Engineer: The target is a bacterial nucleotidyltransferase: MAARIPVDRARIAEFCRRHHIRRLALFGSVLRDDFRPDSDVDVLVEFEPGRTPGLAFFSMQDELSELLGRRVDLNTPGDLSRYFRDEVLREAENQYVAA

The starting design is a nanobody: QVQLQESGGGLVQAGGSLRLSCAASGSISGIIRAGWYRQAPGKEREFVAGILSDGGTSYADSVKGRFTISRDNAKNTVYLQMNSLKPEDTAVYYCAVKVSFSSPRITYSEWRPEYWGQGTQVTVSS

A model of the two together, with the target as the first chain:
């Protein structure tokens, strides 16, 4: 499934490198027909080993929202329900993966 | 299903205080992360305050030193203590929470990665 919003891959890659993110993916309604103009964008991020966002999490969410032009709901794998985590990880569509 | 009950809004004079509450209920075992957001008429919704599972807090510059976010894990409730209120704090305030579940009774189609309250009006008169 393809994202229903424009994504600037170069700007996403720069953001991920600055914030020590090894994988950034979209999931949820942004990949489906029920995505609305006022919908939040559900984003999954995986950080480099040993890196955690701490208090910067909220400022990263705001920065990514400006970058994508929509309100972002930022998630780590640990933020996802343990009952649905594997399904989300399988359906998520990568926008950046570190080399 | 997860339900959020917001309360504590209302009308207050400048310099006054209000305490907002956001209680999460349903088949949940706890709150992973929570935040308060606000939206004034004609403006976009903006971040106000957030709290992490380890207790760490973050605040928008406009409220720092005046507002305090806290949580009661036993009650699955998040609070926003708002002191020294100003007319520019007038807005609808929304809580948003990420929760952990106590059982798999909820289906994937019913699950949301983040849940939002309906909003509570705060009006600060000069």
């Amino acid at each position: 499934m393809a994202a229903r919003i424009p994504v600037d891959r170069a700007r996403i890659a720069e953001f991920c490198r600055r914030h020590h993110i090894r994988r950034l993916a979209l999931f949820g309604s942004v990949l489906r027909d029920d995505f609305r103009p006022d919908s939040d964008v559900d984003v999954l991020v995986e950080f480099e080993p040993g890196r955690t966002p701490g208090l910067a999490f909220f400022s990263m969410q705001d920065e990514l929202s400006e970058l994508l032009g929509r309100r972002v709901d930022l998630n780590t794998p640990g933020d996802l329900s343990r009952y649905f985590r594997d399904e989300v990880l399988r359906e998520a569509e990568n926008q950046y993966v570190a080399a | 299903q997860v339900q959020l009950q917001e309360s504590g809004g209302g009308l207050v004079q400048a310099g006054g205080s209000l305490r907002l509450s956001c209680a999460a209920s349903g088949s949940i075992s706890g709150i992973i992360r929570a935040g308060w957001y606000r939206q004034a008429p004609g403006k976009e919704r903006e971040f106000v305050a957030g709290i992490l599972s380890d207790g760490g807090t973050s605040y928008a510059d406009s409220v720092k030193g005046r507002f305090t976010i806290s949580r009661d894990n036993a009650k699955n409730t998040v609070y926003l203590q708002m002191n020294s209120l100003k007319p520019e704090d007038t807005a609808v305030y929304y809580c948003a929470v990420k929760v952990s579940f106590s059982s798999p009774r909820i289906t994937y189609s019913e699950w949301r990665p983040e849940y939002w309250g309906q909003g509570t009006q705060v009006t600060v008169s000069s």

How does it sit?

Analyst: Structures and outcomes here are all computed, with nothing measured in a lab. Numbering runs sequentially along each chain, not by an antibody scheme.

The binder's CDR3 lies along the target's F27 and its stretch from L80 to E91, with K98 forming a salt bridge to target D73. Binder E114 sits near the like-charged D40 and D73. From CDR1, R33 pairs with target D79 and rests against F57 and F58. The binder's F47, L52 and S58 also gather around F58.

Engineer: What does G50M/S58L do in CDR2?

Analyst: It is predicted to impair binding severely, and no reliable pose emerges. Binder G50 only grazes target F58, while S58 rests against it. There may be no room for larger side chains around that ring, though either swap could be responsible.

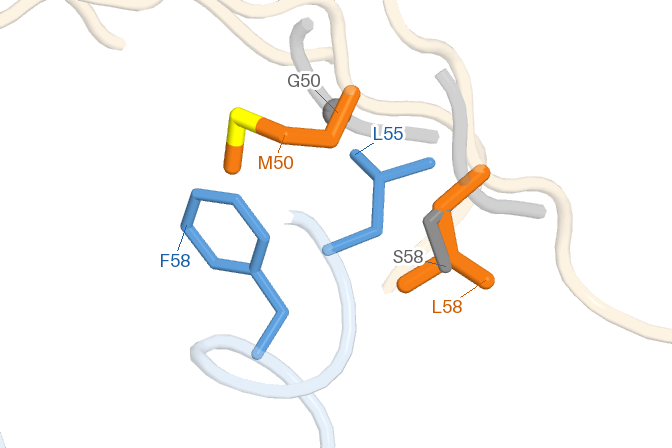
G50M and S58L near target L55 and F58, with old side chains gray, new ones orange and target residues blue. Only one of the repeated predictions is pictured each time, with dashes for its possible hydrogen bonds; some don't hold up in repeat predictions, and the text doesn't count them.

Engineer: And S103F/T107V, in CDR3?

Analyst: The modelled interface deteriorates. Binder positions 103 and 107 merely brush target Y83 and F84, both before and after. The added hydrophobic surface finds no new packing, but the contacts don't explain the decline.

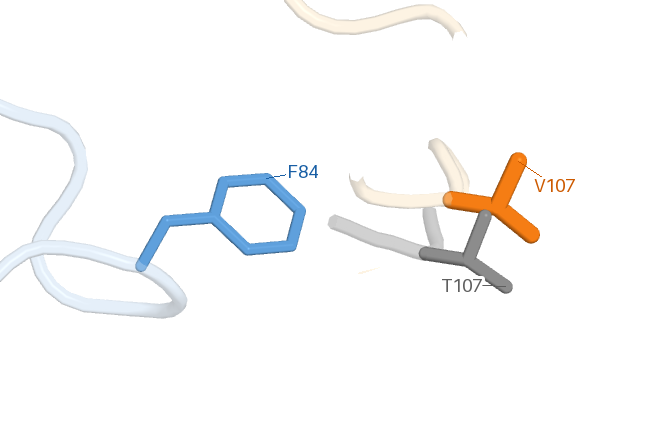
T107V beside target F84.

Engineer: How does R33Y/S58A fare?

Analyst: This variant is far less likely to bind, by the model, which cannot place it confidently. Binder R33 had a salt bridge to target D79, a hydrogen bond to the L74 backbone and packing against F57 and F58. A rigid tyrosine ring may fit that space poorly, although S58A also alters a neighbor of F58.

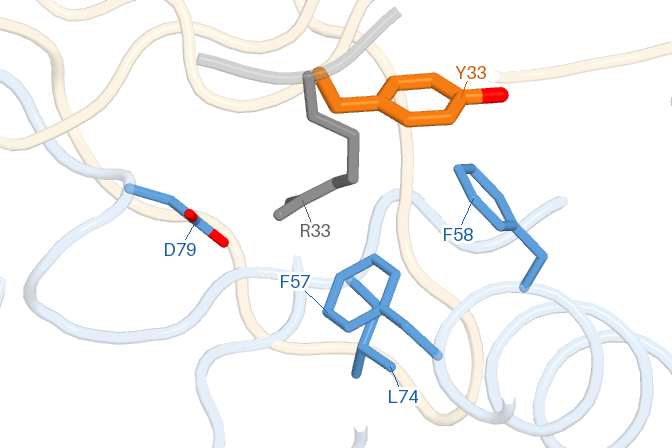
R33Y laid onto the earlier pose, with target F57, F58, L74 and D79.

Engineer: What about A34V/K98Y?

Analyst: Predicted binding falls sharply, leaving no dependable pose. In CDR3, K98 pairs with target D73, hydrogen-bonds to N75 and leans on D79. Tyrosine cannot supply a positive charge to that acidic patch, a plausible cause. A34V adds bulk in CDR1 near target F58 and may contribute.

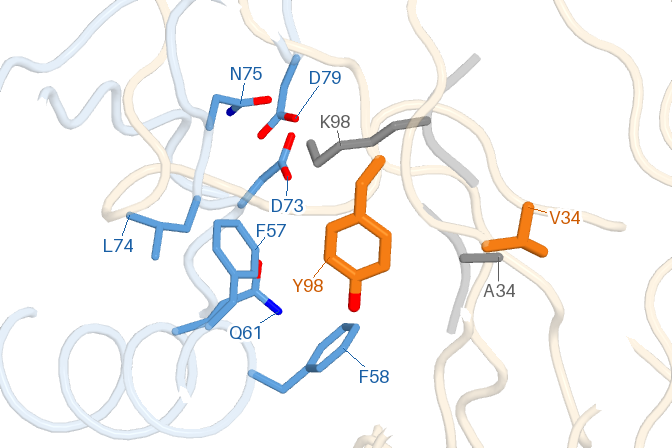
K98Y and A34V laid onto the earlier pose, with target F58, D73, N75 and D79.

Engineer: What happens with I32L/R33T, in CDR1?

Analyst: The modelled interface improves, and this becomes the parent sequence. Binder L32 rests on target D79 as isoleucine did. T33 replaces the salt bridge to D79 with a hydrogen bond and keeps F58, giving up F57 and L74.

Elsewhere, binder L52 trades target L55 for F57, F101 gains F84, P113 gains D42, and W111 loses S81. A shorter residue at 33 may let the loops settle differently, but the swaps can't be credited separately.

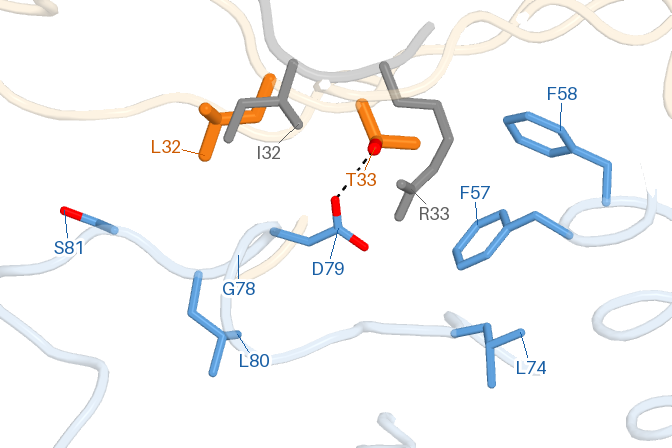
R33T and I32L near target F57, F58, L74 and D79.

Engineer: On that parent, what does S53I/S58R do?

Analyst: It is predicted to impair binding badly, with no convincing placement. These CDR2 serines make only glancing contact, S53 with target G78 and D79, and S58 with L55 and F58. Larger replacements may crowd the surface, and arginine would bring a charge to a hydrophobic patch.

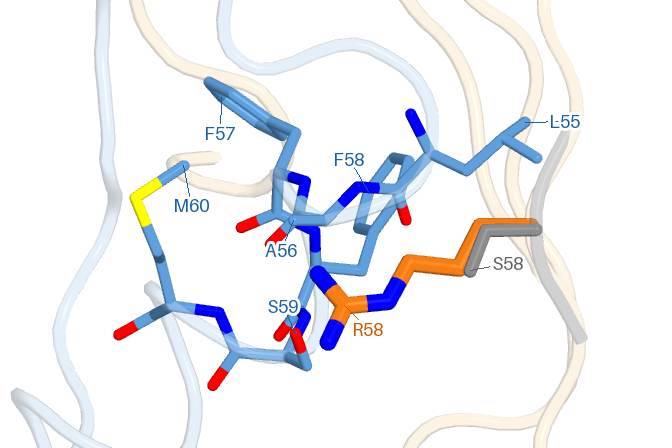
S58R laid onto the earlier pose, with target L55, F57 and F58.

Engineer: And S100D/E114R, in CDR3?

Analyst: It is more likely to bind, by the model, and takes over as the parent sequence. Binder S100 hardly reached target S81. D100 packs against S81 and R82, hydrogen-bonds to S81 and the R82 backbone, and forms a salt bridge with R82.

Binder E114 had a salt bridge to target R71 but faced the acidic D40 and D73. R114 gives up the former and pairs with both aspartates. Each swap complements the local charge, so both may help.

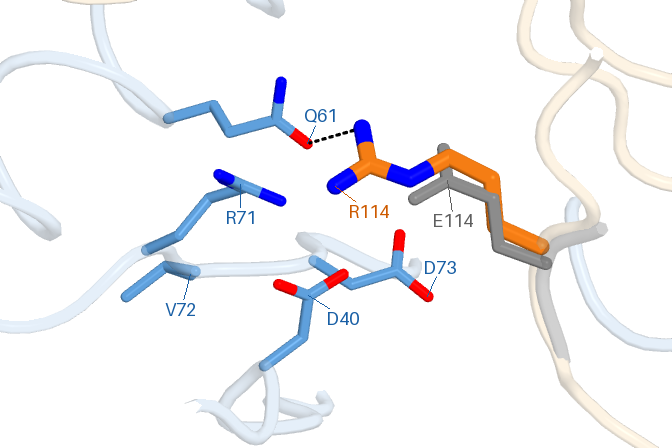
E114R among target D40, R71 and D73.

Engineer: What comes of T57M/P113V?

Analyst: The modelled interface deteriorates greatly, so the parent stays. In CDR3, P113 fits against target F27 and D42, whereas valine keeps only F27. Binder T33 also loses F58. Position 57 in CDR2 just skims target L55 either way, so I suspect the proline, whose ring restrains the backbone next to R114.

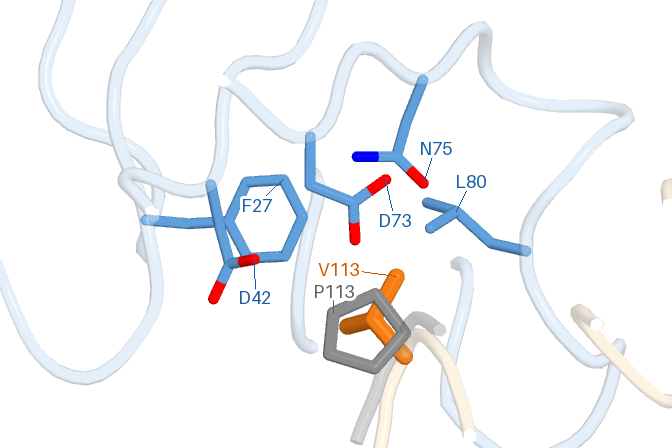
P113V near target F27 and D42.

Engineer: How about I51V/D100Y?

Analyst: By the model, binding becomes much less likely. Binder Y100 finds no stable partner, forfeiting the aspartate's network with target S81 and R82. T33 also lets go of target F58 and D79, and F101 of F84. Position 51 in CDR2 stays marginal to the interface, which points toward the lost aspartate without isolating it.

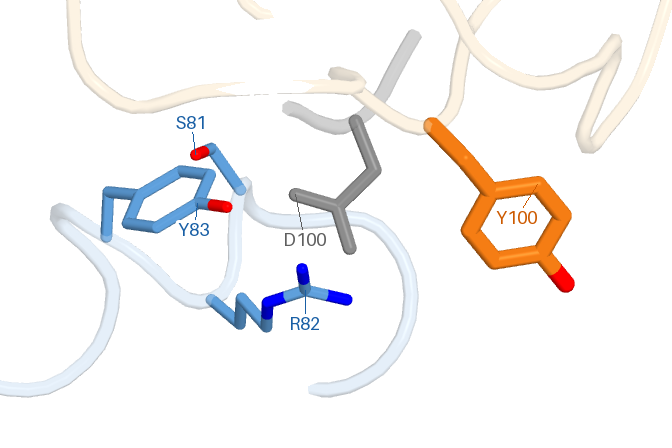
D100Y beside target S81, R82 and Y83.

Engineer: What does T33S/R114H give?

Analyst: A steep drop in predicted binding. Binder S33 keeps the hydrogen bond to target D79 but, lacking threonine's methyl group, loses F58, which binder S58 now touches. H114 hydrogen-bonds to target D73, yet the salt bridges to D40 and D73 vanish. Histidine, shorter and mostly neutral, is probably a poor substitute between acids.

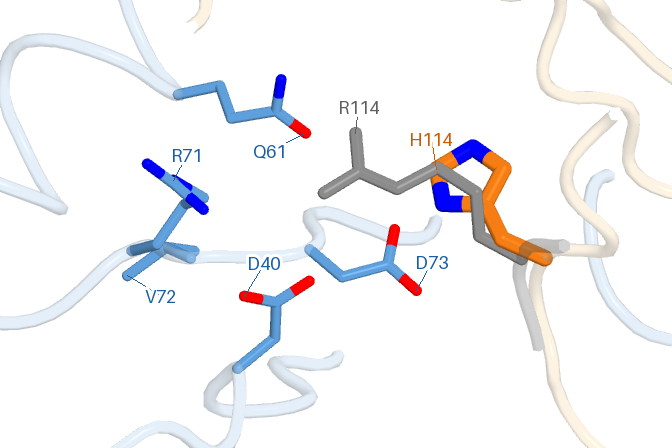
R114H near target D40 and D73.

Engineer: And G50S/S102T?

Analyst: This variant is predicted to impair binding heavily, and its pose is unresolved. Binder G50 and S102 have only faint contact with target F58 and Y83, so contacts explain little. Both variants replacing G50 lose their pose, suggesting that CDR2 needs glycine's small size or flexibility, though neither changes it alone.

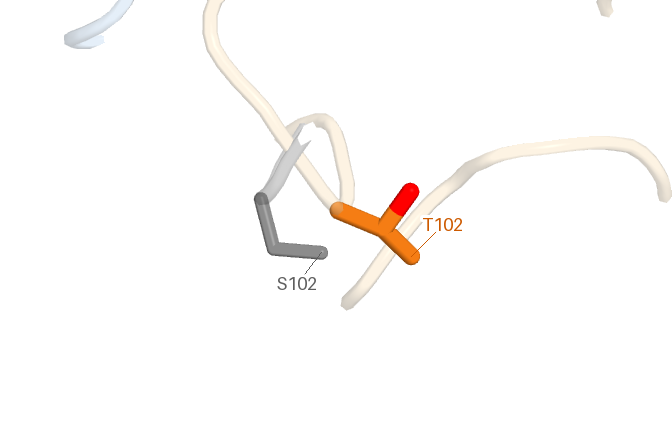
S102T laid onto the earlier pose, with no target residue close enough to draw.

Engineer: What is the result for L32Y/P113S?

Analyst: The variant is less likely to bind, by the model. Binder Y32 still rests on target D79. S113 retains F27 and adds hydrogen bonds to D42 and D73, but binder D100 loses its hold on target S81 and the R82 backbone. Removing proline may loosen CDR3, costing more than the new bonds return.

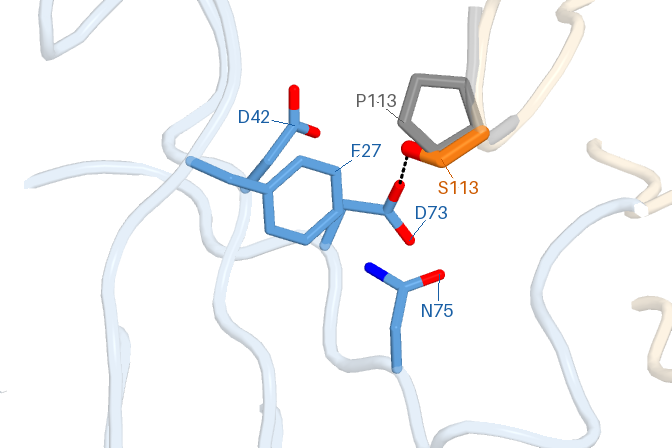
P113S with target F27, D42 and D73.

Engineer: What about T57D/S102R?

Analyst: Predicted binding is essentially unchanged, and the parent is kept. Binder D57 still only skims target L55, while R102 gains a backbone hydrogen bond to Y83. Binder T33 loses F58 and its hydrogen bond to D79, though it now packs there, and S53 bonds to D79 instead. Both edited sites seem peripheral enough to accept charges, unless their effects cancel.

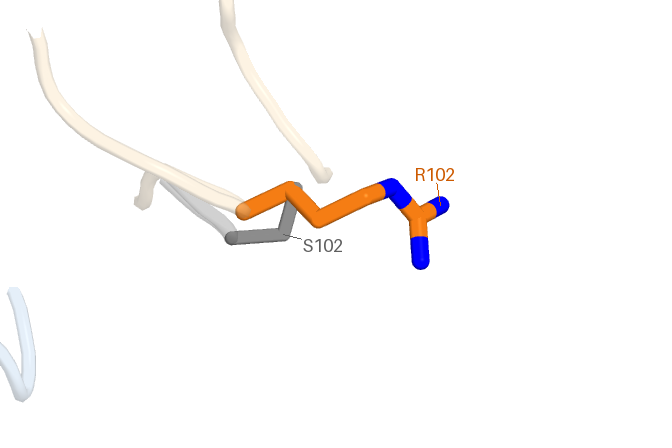
S102R, with no target residue close enough to draw.

Engineer: How does Y108H/P113T turn out?

Analyst: The modelled interface deteriorates markedly. In CDR3, Y108 spans target F84, E87 and V88, and the smaller histidine reaches only F84. Binder T113 keeps F27, loses D42, and gains L80 and a hydrogen bond to D73. Reduced aromatic coverage and the missing proline could both matter.

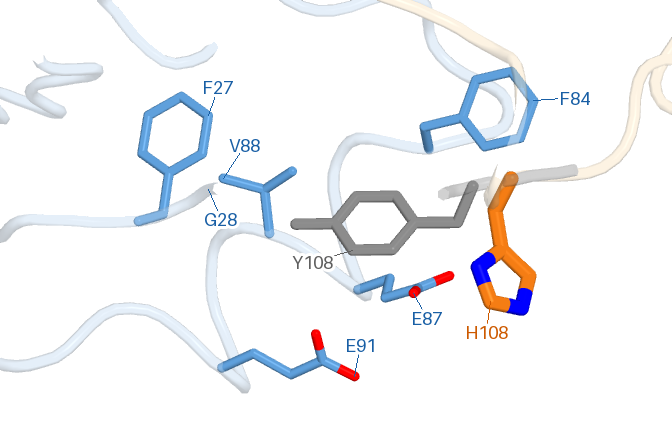
Y108H near target F84, E87 and V88.

Engineer: And V99T/Y108K?

Analyst: It is predicted to impair binding. Binder K108 forms salt bridges with target E87 and E91 but abandons F84 and V88, and binder F101 loses F84 too. Position 99 stays barely in reach of target S81. Salt bridges on a helix surface apparently don't repay the lost hydrophobic packing, though V99T may play a part.

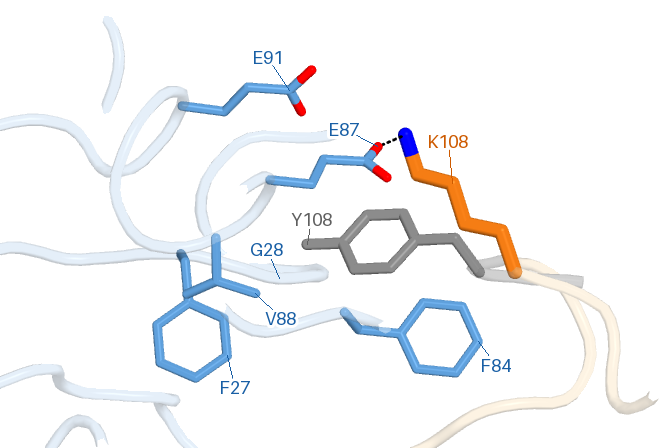
Y108K with target F84, E87, V88 and E91.

Engineer: What does G56N/P113A do?

Analyst: The model makes binding far less likely, and the pose shifts. Binder A113 has no lasting contact where proline met target F27 and D42. In CDR2, N56 meets target T52, where glycine only brushed L55. Binder Y37 and K98 lose hydrogen bonds to target Q61 and the L74 backbone. Either swap might drive the movement, but every variant replacing P113 fares worse.

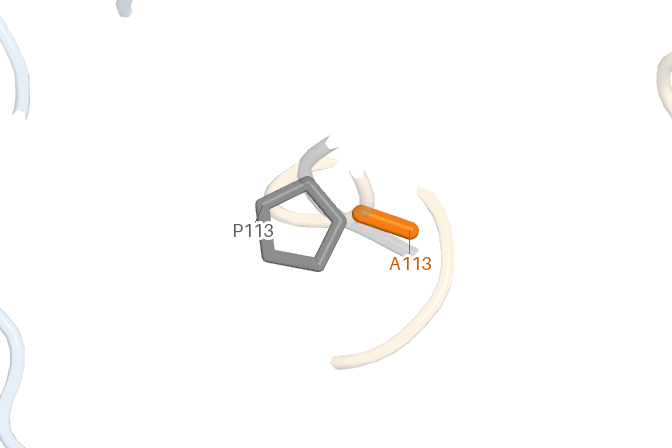
P113A with the old binder laid onto the new pose, and no target residue close enough to draw.

Engineer: And T57P/R114I?

Analyst: The modelled interface deteriorates substantially. Binder I114 still touches target D73 but cannot form salt bridges with it or D40. As with histidine, the missing positive charge is a likely cause. Binder P57 remains marginal to target L55 but could distort CDR2, and target F58 trades contact with binder T33 for S58.

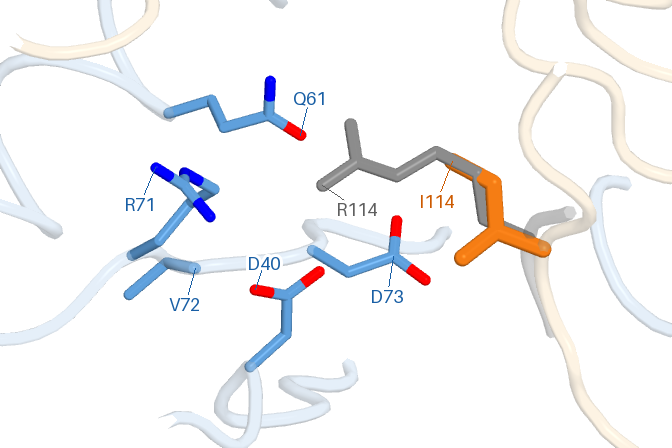
R114I near target D40 and D73.

Engineer: Which design comes out best overall?

Analyst: The one carrying I32L/R33T/S100D/E114R: QVQLQESGGGLVQAGGSLRLSCAASGSISGILTAGWYRQAPGKEREFVAGILSDGGTSYADSVKGRFTISRDNAKNTVYLQMNSLKPEDTAVYYCAVKVDFSSPRITYSEWRPRYWGQGTQVTVSS

It is predicted to bind far better than the start, although its modelled interface is only moderately confident.

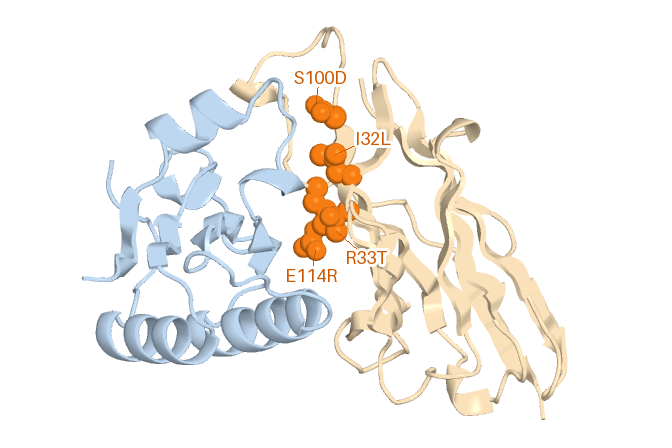
The final complex, with the target pale blue, the binder pale orange and side chains that differ from the start as orange spheres.

Engineer: So what does this target want from a binder?

Analyst: The predictions favor matched charges in CDR3: lysine at 98 for target D73, arginine at 114 for D40 and D73, and aspartate at 100 for S81 and R82. They also favor broad hydrophobic cover, with binder F101, I106, Y108 and W111 around target F84, the last two reaching V88, and proline at 113 against F27 and D42. At target F58 and D79, they favor a compact threonine at 33 that both packs and hydrogen-bonds, supported by binder L32, F47 and L52.

They argue against replacing binder G50, S58 or P113, removing those matched charges, or trading Y108's packing for salt bridges. Since all the swaps come in pairs, each single-position preference remains an inference.